Client: The target is a bacterial MepB family protein.

Target sequence: MKSANTSTNVNILPNELKTVKELIYDNHGFDLTNLKFSTESLEYGACSFELNNKKIQYRVAKITPLKSGHFVTIWQRNKDGITEPFHISDDLDFIIIAAKRENNFGQFIFPKFVLAEKGIITNNNKEGKRGIRVYPPWDTVASKQAEKTQTWQTKYFFTIDDGNSSNKDLIRRLLF

Starting binder: INYLEYYGSVDGPFRYLVDVYIKYGFEEAKKKYREVLAQLNPEQRKELKRMWRSTDDLGDEEQ

Predicted starting complex, target first:
């Protein structure tokens, strides 16, 4: 019996997410449900959803003038409607950040505890960040700080390509 | 442009500045940041500066 893709209409997904769902998530039995679009900007691809029972905040990183790597906003709205960093107490398991440059496409899958350890989300009254720079493995970096950042970030990164079984194993390990 | 009249709080101006950064880079975002700051009272300036500093690339280049 074919795997049913009945929980979410793929026509409403951001293009990057639709591609990953069709090539990777569906093939590994990850059921994408409870899709909610952010009121932010659709050009950032911001949404939330679940992969099985894992709570996901999804973003698409952007290439910016004059800097290597990709920039991504990673905020939510508080009860007053003001942007703020995510918090370690939030009902969140992963932040997934899509990155694309020419023929290169992939995703970071960052667990909440890693984001807290790196100071990206708010923890113990140390305020997190509203935006970060991410460095896929295809980006050449020139500073020692960018090299250190790329080194730890790429442990959570996989490339989207057809039929790469090692990427599928990595995705399974990160999400499970 | 009257940023507070249009947006109602510093949150809108902050998001606008991030859009400027993504599209045009730091120098243009910094120019607009100065324009926004000039329209704010001391408490609003403090809030906007906190948001700016908690954003990679923006706060880093001020230091």
């Amino acid at each position: 019996m074919k795997s049913a893709n009945t929980s979410t209409n793929v026509n409403i997904l951001p293009n990057e997410l639709k591609t990953v769902k069709e090539l990777i998530y569906d093939n590994h039995g990850f059921d994408l449900t409870n899709l909610k679009f952010s009121t932010e900007s659709l050009e950032y691809g911001a949404c939330s959803f679940e992969l099985n029972n894992k709570k996901i905040q999804y973003r698409v990183a952007k290439i910016t003038p004059l800097k290597s790597g990709h920039f991504v906003t990673i905020w939510q709205r508080n009860k007053d409607g003001i942007t703020e960093p995510f918090h370690i107490s939030d009902d969140l398991d992963f932040i997934i950040i899509a990155a694309k440059r020419e023929n290169n496409f992939g995703q970071f899958i960052f667990p909440k505890f890693v984001l807290a350890e790196k100071g990206i989300i708010t923890n113990n009254n140390k305020e997190g960040k509203r935006g970060i720079r991410v460095y896929p493995p295809w980006d050449t970096v020139a500073s020692k700080q960018a090299e250190k950042t790329q080194t730890w970030q790429t442990k959570y990164f996989f490339t989207i390509d057809d039929g790469n079984s090692s990427n599928k194993d990595l995705i399974r390990r990160l999400l499970f | 442009i009257n940023y507070l009249e249009y947006y109602g709080s510093v949150d809108g101006p902050f998001r606008y500045l991030v859009d400027v950064y993504i599209k045009y880079g730091f120098e243009e975002a910094k120019k607009k940041y100065r324009e926004v700051l000039a329209q704010l009272n001391p408490e609003q300036r403090k809030e906007l500066k906190r948001m700016w500093r908690s954003t990679d690339d923006l706060g880093d280049e001020e230091q």

Consultant: All structures and binding outcomes here are computed predictions, not measurements.

Client: What happens with R15→E, M51→R, D56→Y and E61→Y in the binder?

Consultant: This mutant is expected to be a weaker binder. E15 gains a salt bridge to target R77, but the binder loses those from D56, D57 and E61 to target K129, R133 and K67. R51 also sits beside the target's positive R130. The losses probably outweigh the gain, and the parent sequence stays.

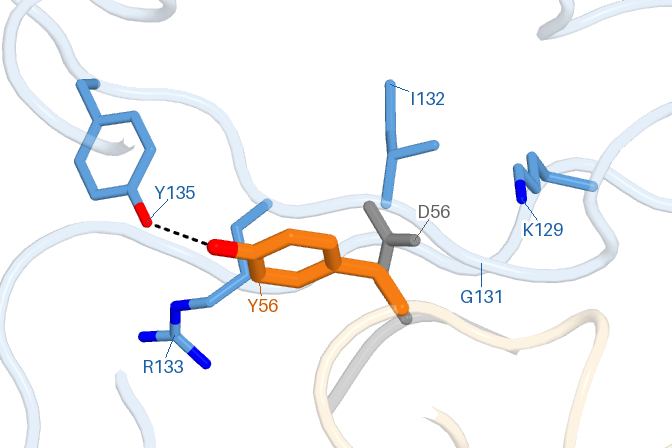
D56→Y near target K129, G131, I132 and R133, with the old side chain gray, the new one orange and target residues blue. Only one of the repeated predictions is pictured each time, with dashes for its possible hydrogen bonds; a bond that most other predictions lack is treated as absent in the text.

Client: And I22→F, G25→K, S54→Y and E61→D?

Consultant: Expect a much weaker binder, with no reliable placement on the target. In the parent sequence, I22 rests against target Y44, K62 and F71, and S54 hydrogen-bonds to target R130. Bulky rings may fit poorly there.

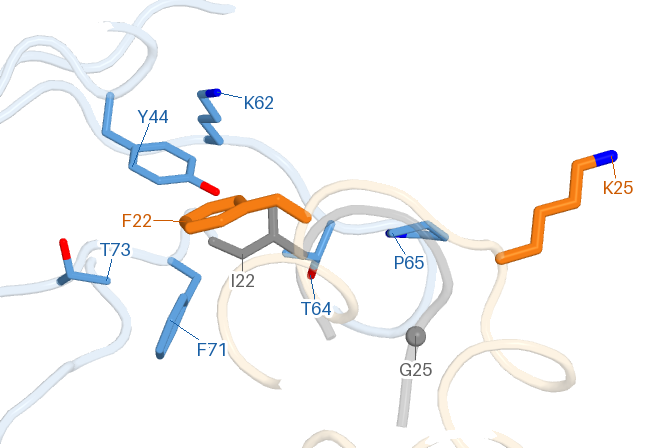
I22→F and G25→K with target Y44, K62, P65 and F71.

Client: What about F14→W, I22→L, M51→A and D56→E?

Consultant: A much weaker binder is predicted. L22 misses target Y44, and E56, though still acidic, loses the salt bridge to target K129. Shape and reach seem to matter even when the chemistry is conserved.

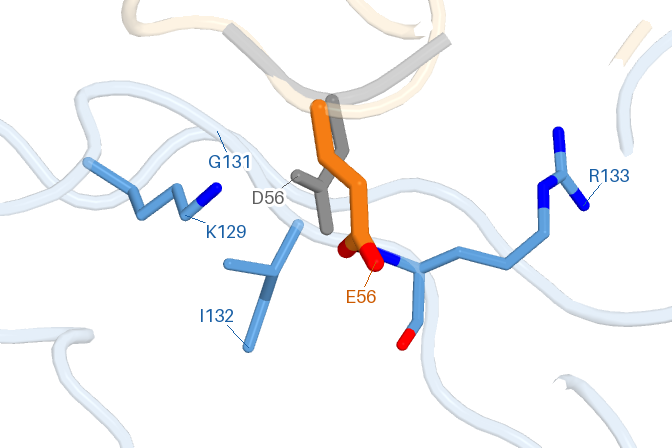
D56→E beside target K129, G131, I132 and R133.

Client: Suppose D56→E comes with R50→K, M51→L and S54→G?

Consultant: That is expected to be a weaker binder. The salt bridges from binder R50 to target E127 and from binder D56 to target K129 disappear, as do S54's hydrogen bonds to target R130. Together, these losses probably loosen the hold on that target loop.

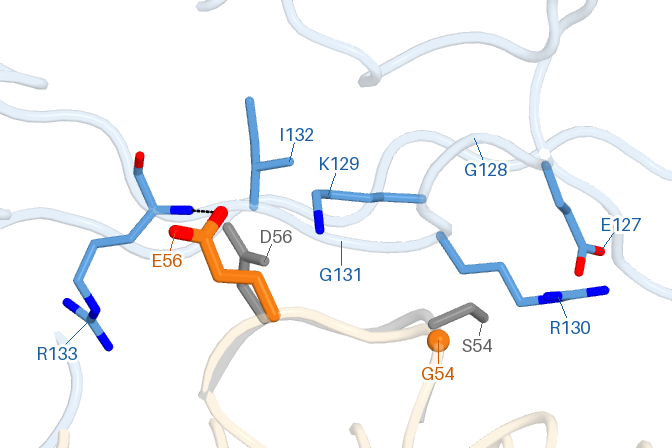
D56→E and S54→G along target residues E127 to R133.

Client: How do K23→L, E47→D, D57→N and E61→G fare?

Consultant: The prediction is a weaker binder. Neutral N57 still touches target R133 but cannot form a salt bridge, and G61 gives up the one to target K67. A new hydrogen bond from binder Y7 to target E43 apparently doesn't compensate.

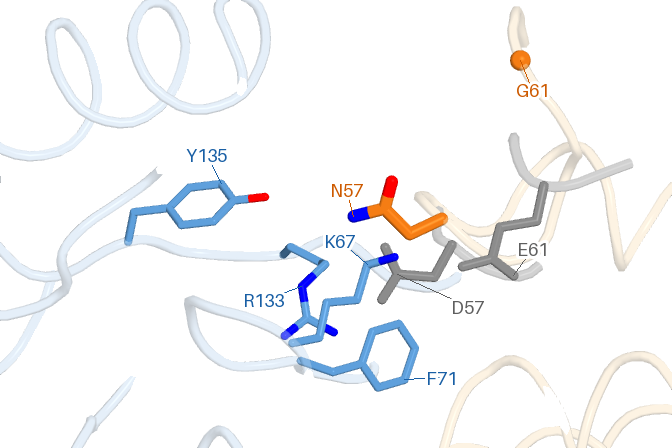
D57→N and E61→G near target K67, F71 and R133.

Client: What of D11→G, F14→Y, G25→R and D56→N?

Consultant: This is expected to be a much weaker binder, and its position is too uncertain to read contacts from. Removing the acids that pair with target R77 and K129 is a plausible cause; glycine may also destabilize the binder's second helix.

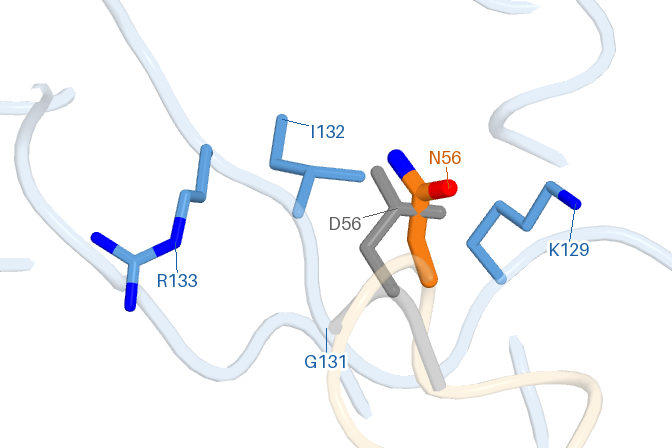
D56→N with target K129, G131, I132 and R133.

Client: And D11→K, F14→Y, K23→I and R50→K?

Consultant: Again, a much weaker binder is predicted. Reversing the charge at binder position 11 removes the salt bridge to target R77 and the hydrogen bonds to target T83, while Y14 loses target W75. K50 still pairs with target E127, making it a less likely culprit.

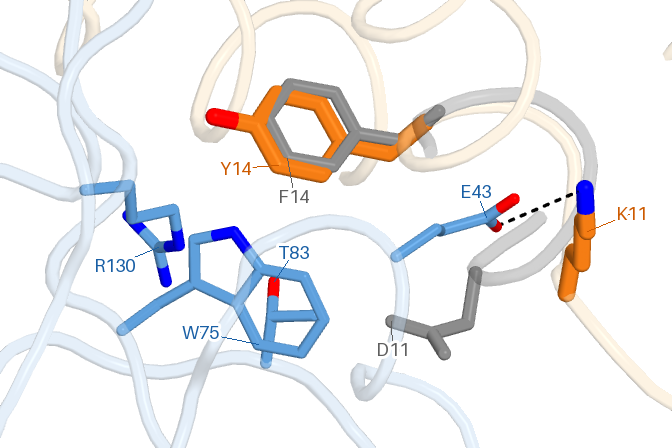
D11→K and F14→Y near target E43, W75, T83 and R130, with the old binder overlaid on the new pose.

Client: What do F14→L, E47→L, D56→A and D57→I do?

Consultant: They are expected to make a weaker binder. L14 keeps target W75 but no longer reaches R130. Nonpolar A56 and I57 forfeit the salt bridges to target K129 and R133, and I57's packing against target F71 seems a poor substitute.

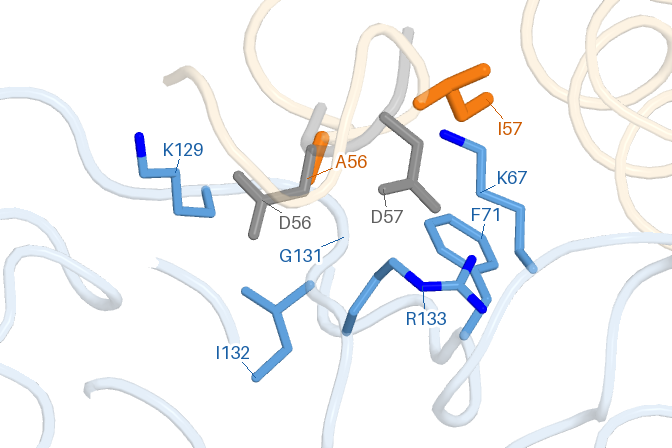
D56→A and D57→I near target F71, K129 and R133.

Client: How about I1→M, D19→E, E47→M and E62→D?

Consultant: This mutant is expected to be a stronger binder and becomes the parent sequence. The longer E19 trades a hydrogen bond with target Y44 for packing against target L42. The other positions make no lasting target contact, so the contacts don't clearly explain the gain.

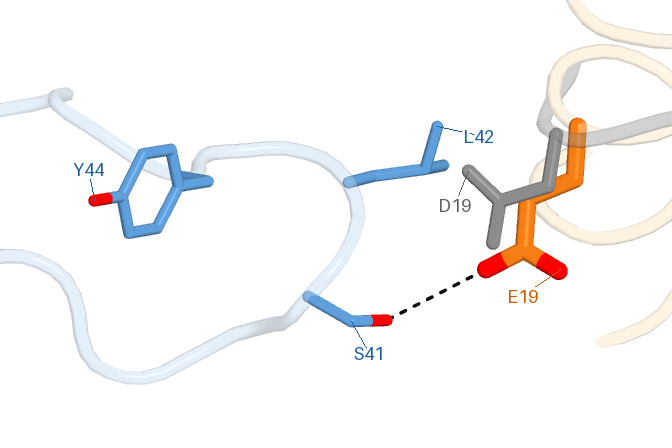
D19→E beside target S41, L42 and Y44.

Client: From there, what about I22→A, K23→M, M51→F and D56→T?

Consultant: Expect a much weaker binder. Alanine seems too small to replace I22 against target K62, T64 and F71. T56 keeps the backbone hydrogen bond to target G131 but loses K129. F51 adds contact with target I82, apparently not enough to compensate.

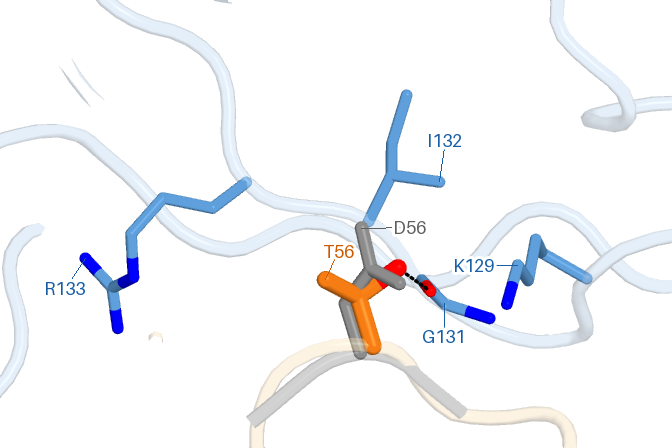
D56→T with target K129, G131, I132 and R133.

Client: And D11→E, E19→Q, Y21→F and D56→K?

Consultant: A weaker binder is predicted. E11 still hydrogen-bonds to target T83 but loses the R77 salt bridge. F21 lacks the hydroxyl for bonding to target R133, and positive K56 cannot pair with target K129.

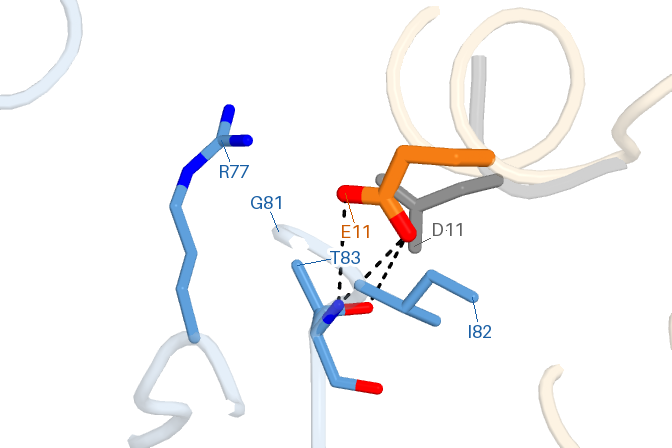
D11→E near target R77, I82 and T83.

Client: What comes of R15→F, K23→M, M51→N and S54→E?

Consultant: The mutant is expected to be a much weaker binder. F15 still lies against target W75 but loses the salt bridge that R15 makes to target E40 in this parent sequence. E54 only grazes the target loop, without serine's hydrogen bonds to R130. Either loss could contribute.

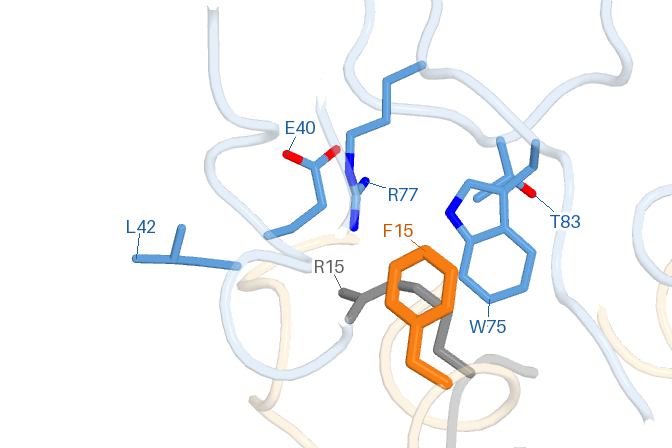
R15→F among target E40, W75, R77 and T83.

Client: What about Y6→E, E19→D, M51→K and E61→F?

Consultant: The model points to a weaker binder. D19 regains its hydrogen bond to target Y44 but lies near the target's acidic E43, while K51 brings positive charge against target R130. Repulsion may explain the result.

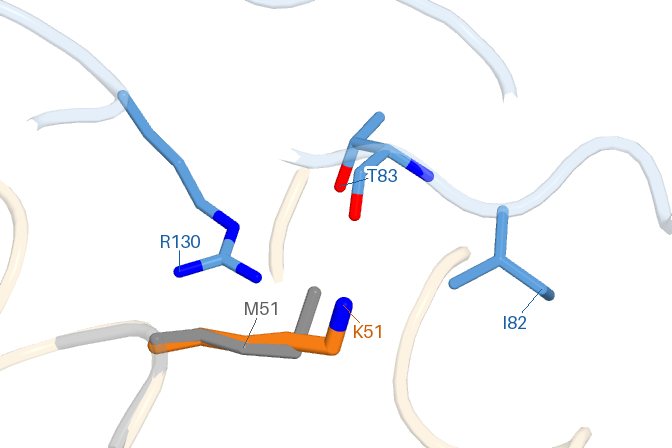
M51→K beside target I82, T83 and R130.

Client: And D11→W, G25→K, S54→W and D56→Y?

Consultant: A much weaker binder is expected, and no dependable complex emerges. Large aromatics replace the small polar side chains that bond to target R77, T83, K129 and R130, probably both breaking those bonds and crowding the interface.

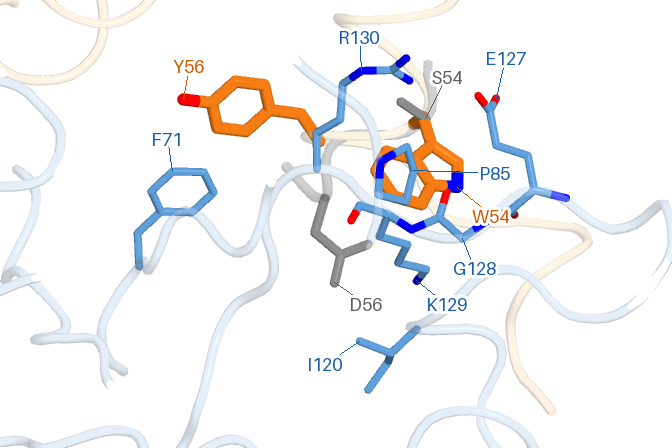
D56→Y and S54→W near target E127, K129 and R130, with the mutant overlaid on the earlier design's pose.

Client: How do E19→D, M51→L, T55→V and G59→S compare?

Consultant: They give a predicted weaker binder. L51 and V55 preserve packing against target R130 and F71, but D19 loses target L42 and binder D57 slips off target K67. These modest changes leave the cause unclear.

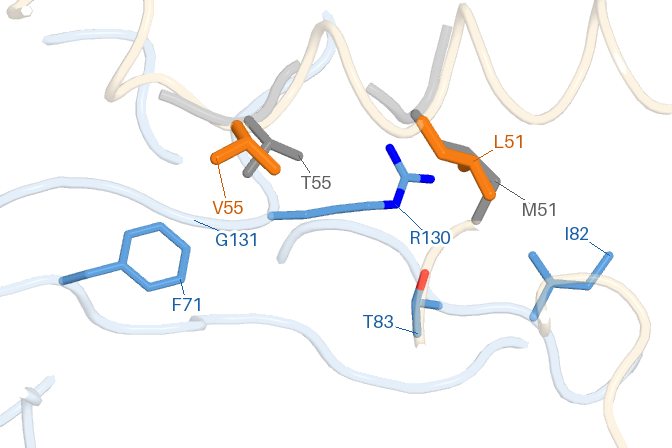
T55→V and M51→L near target F71, I82 and R130.

Client: What if E19→D and T55→V come with M47→I and E61→M?

Consultant: This is expected to be about as strong a binder as the parent sequence, which stays. V55 nestles against target F71, R130 and G131, and D19 hydrogen-bonds to target Y44. Both mutations seem tolerable in this combination.

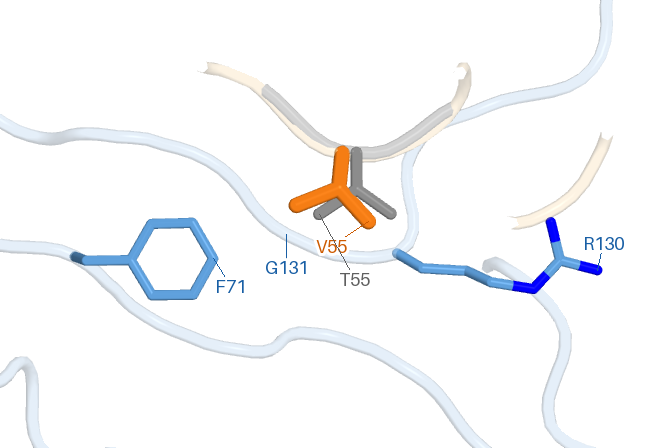
T55→V beside target F71, R130 and G131.

Client: And V18→A, E19→R, I22→F and S54→G?

Consultant: Expect a much weaker binder. It shifts on the target, and although R19 pairs with target E43, A18 loses target L42, G54 loses the hydrogen bonds to target R130, and binder D11 loses its salt bridge to target R77. Resizing the nonpolar side chains may unseat the helix.

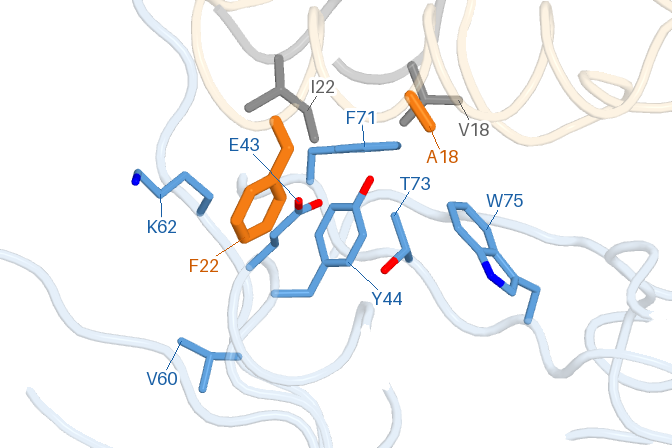
I22→F and V18→A among target Y44, K62, F71 and W75.

Client: What happens with D11→F, E19→A, K23→E and M47→N?

Consultant: The prediction is a weaker binder. F11 keeps none of aspartate's contacts with target R77, I82 and T83, and A19 no longer reaches target L42. A ring cannot replace those polar bonds, which probably contributes.

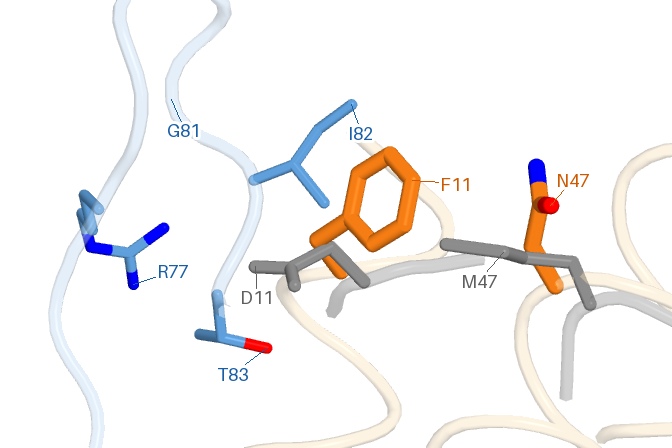
D11→F and M47→N near target R77, I82 and T83.

Client: What about P13→L, K31→A, W52→V and E61→F?

Consultant: This mutant is expected to be a stronger binder, and its mutations are kept. None of these positions steadily touches the target, before or after. Elsewhere, binder Y21 gains target T64, and binder D56 trades packing against target K129 for a hydrogen bond to the target's R133 backbone, keeping its salt bridge. Replacing proline may steady the second helix, but no mutation can be credited alone.

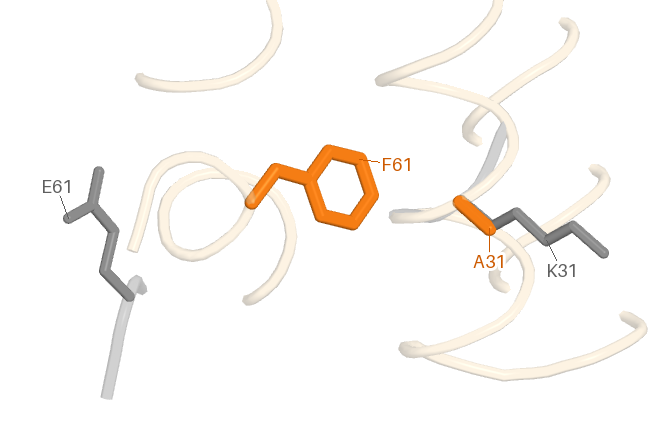
E61→F and K31→A, with the old binder overlaid on the new pose and no target residue close enough to draw.

Client: Which design is best overall?

Consultant: That last mutant, which is expected to be a much stronger binder than the start. It carries I1→M, P13→L, D19→E, K31→A, E47→M, W52→V, E61→F and E62→D.

Final binder: MNYLEYYGSVDGLFRYLVEVYIKYGFEEAKAKYREVLAQLNPEQRKMLKRMVRSTDDLGDFDQ

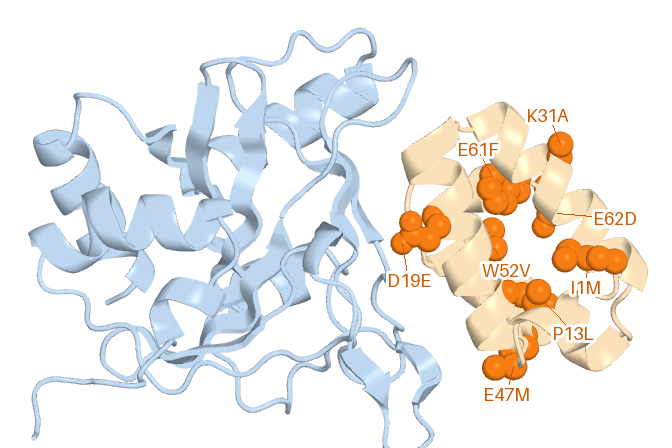
The final complex, with the target pale blue, the binder pale orange and side chains that differ from the start as orange spheres.

Client: So what does this target want from a binder?

Consultant: The mutations come in groups, so individual preferences are inferences. The predictions favor a nonpolar face on the binder's second helix: F14 and V18 against target W75, and I22 against target Y44, K62 and F71. Binder R15 also packs against W75, and Y21 offers a ring to target F71 and a hydroxyl to target R133.

Around that face, they favor short polar side chains: D11 bonding to target T83, S54 to target R130, and D56 and D57 pairing with target K129 and R133. Binder R50 supplies a positive partner for target E127, while uncharged M51 lies against target R130.

They disfavor combinations that remove or lengthen those aspartates, resize I22, replace S54, or put positive charge at binder position 51. The predicted gains come with all these residues intact and the mutations at the edge of the interface or away from it.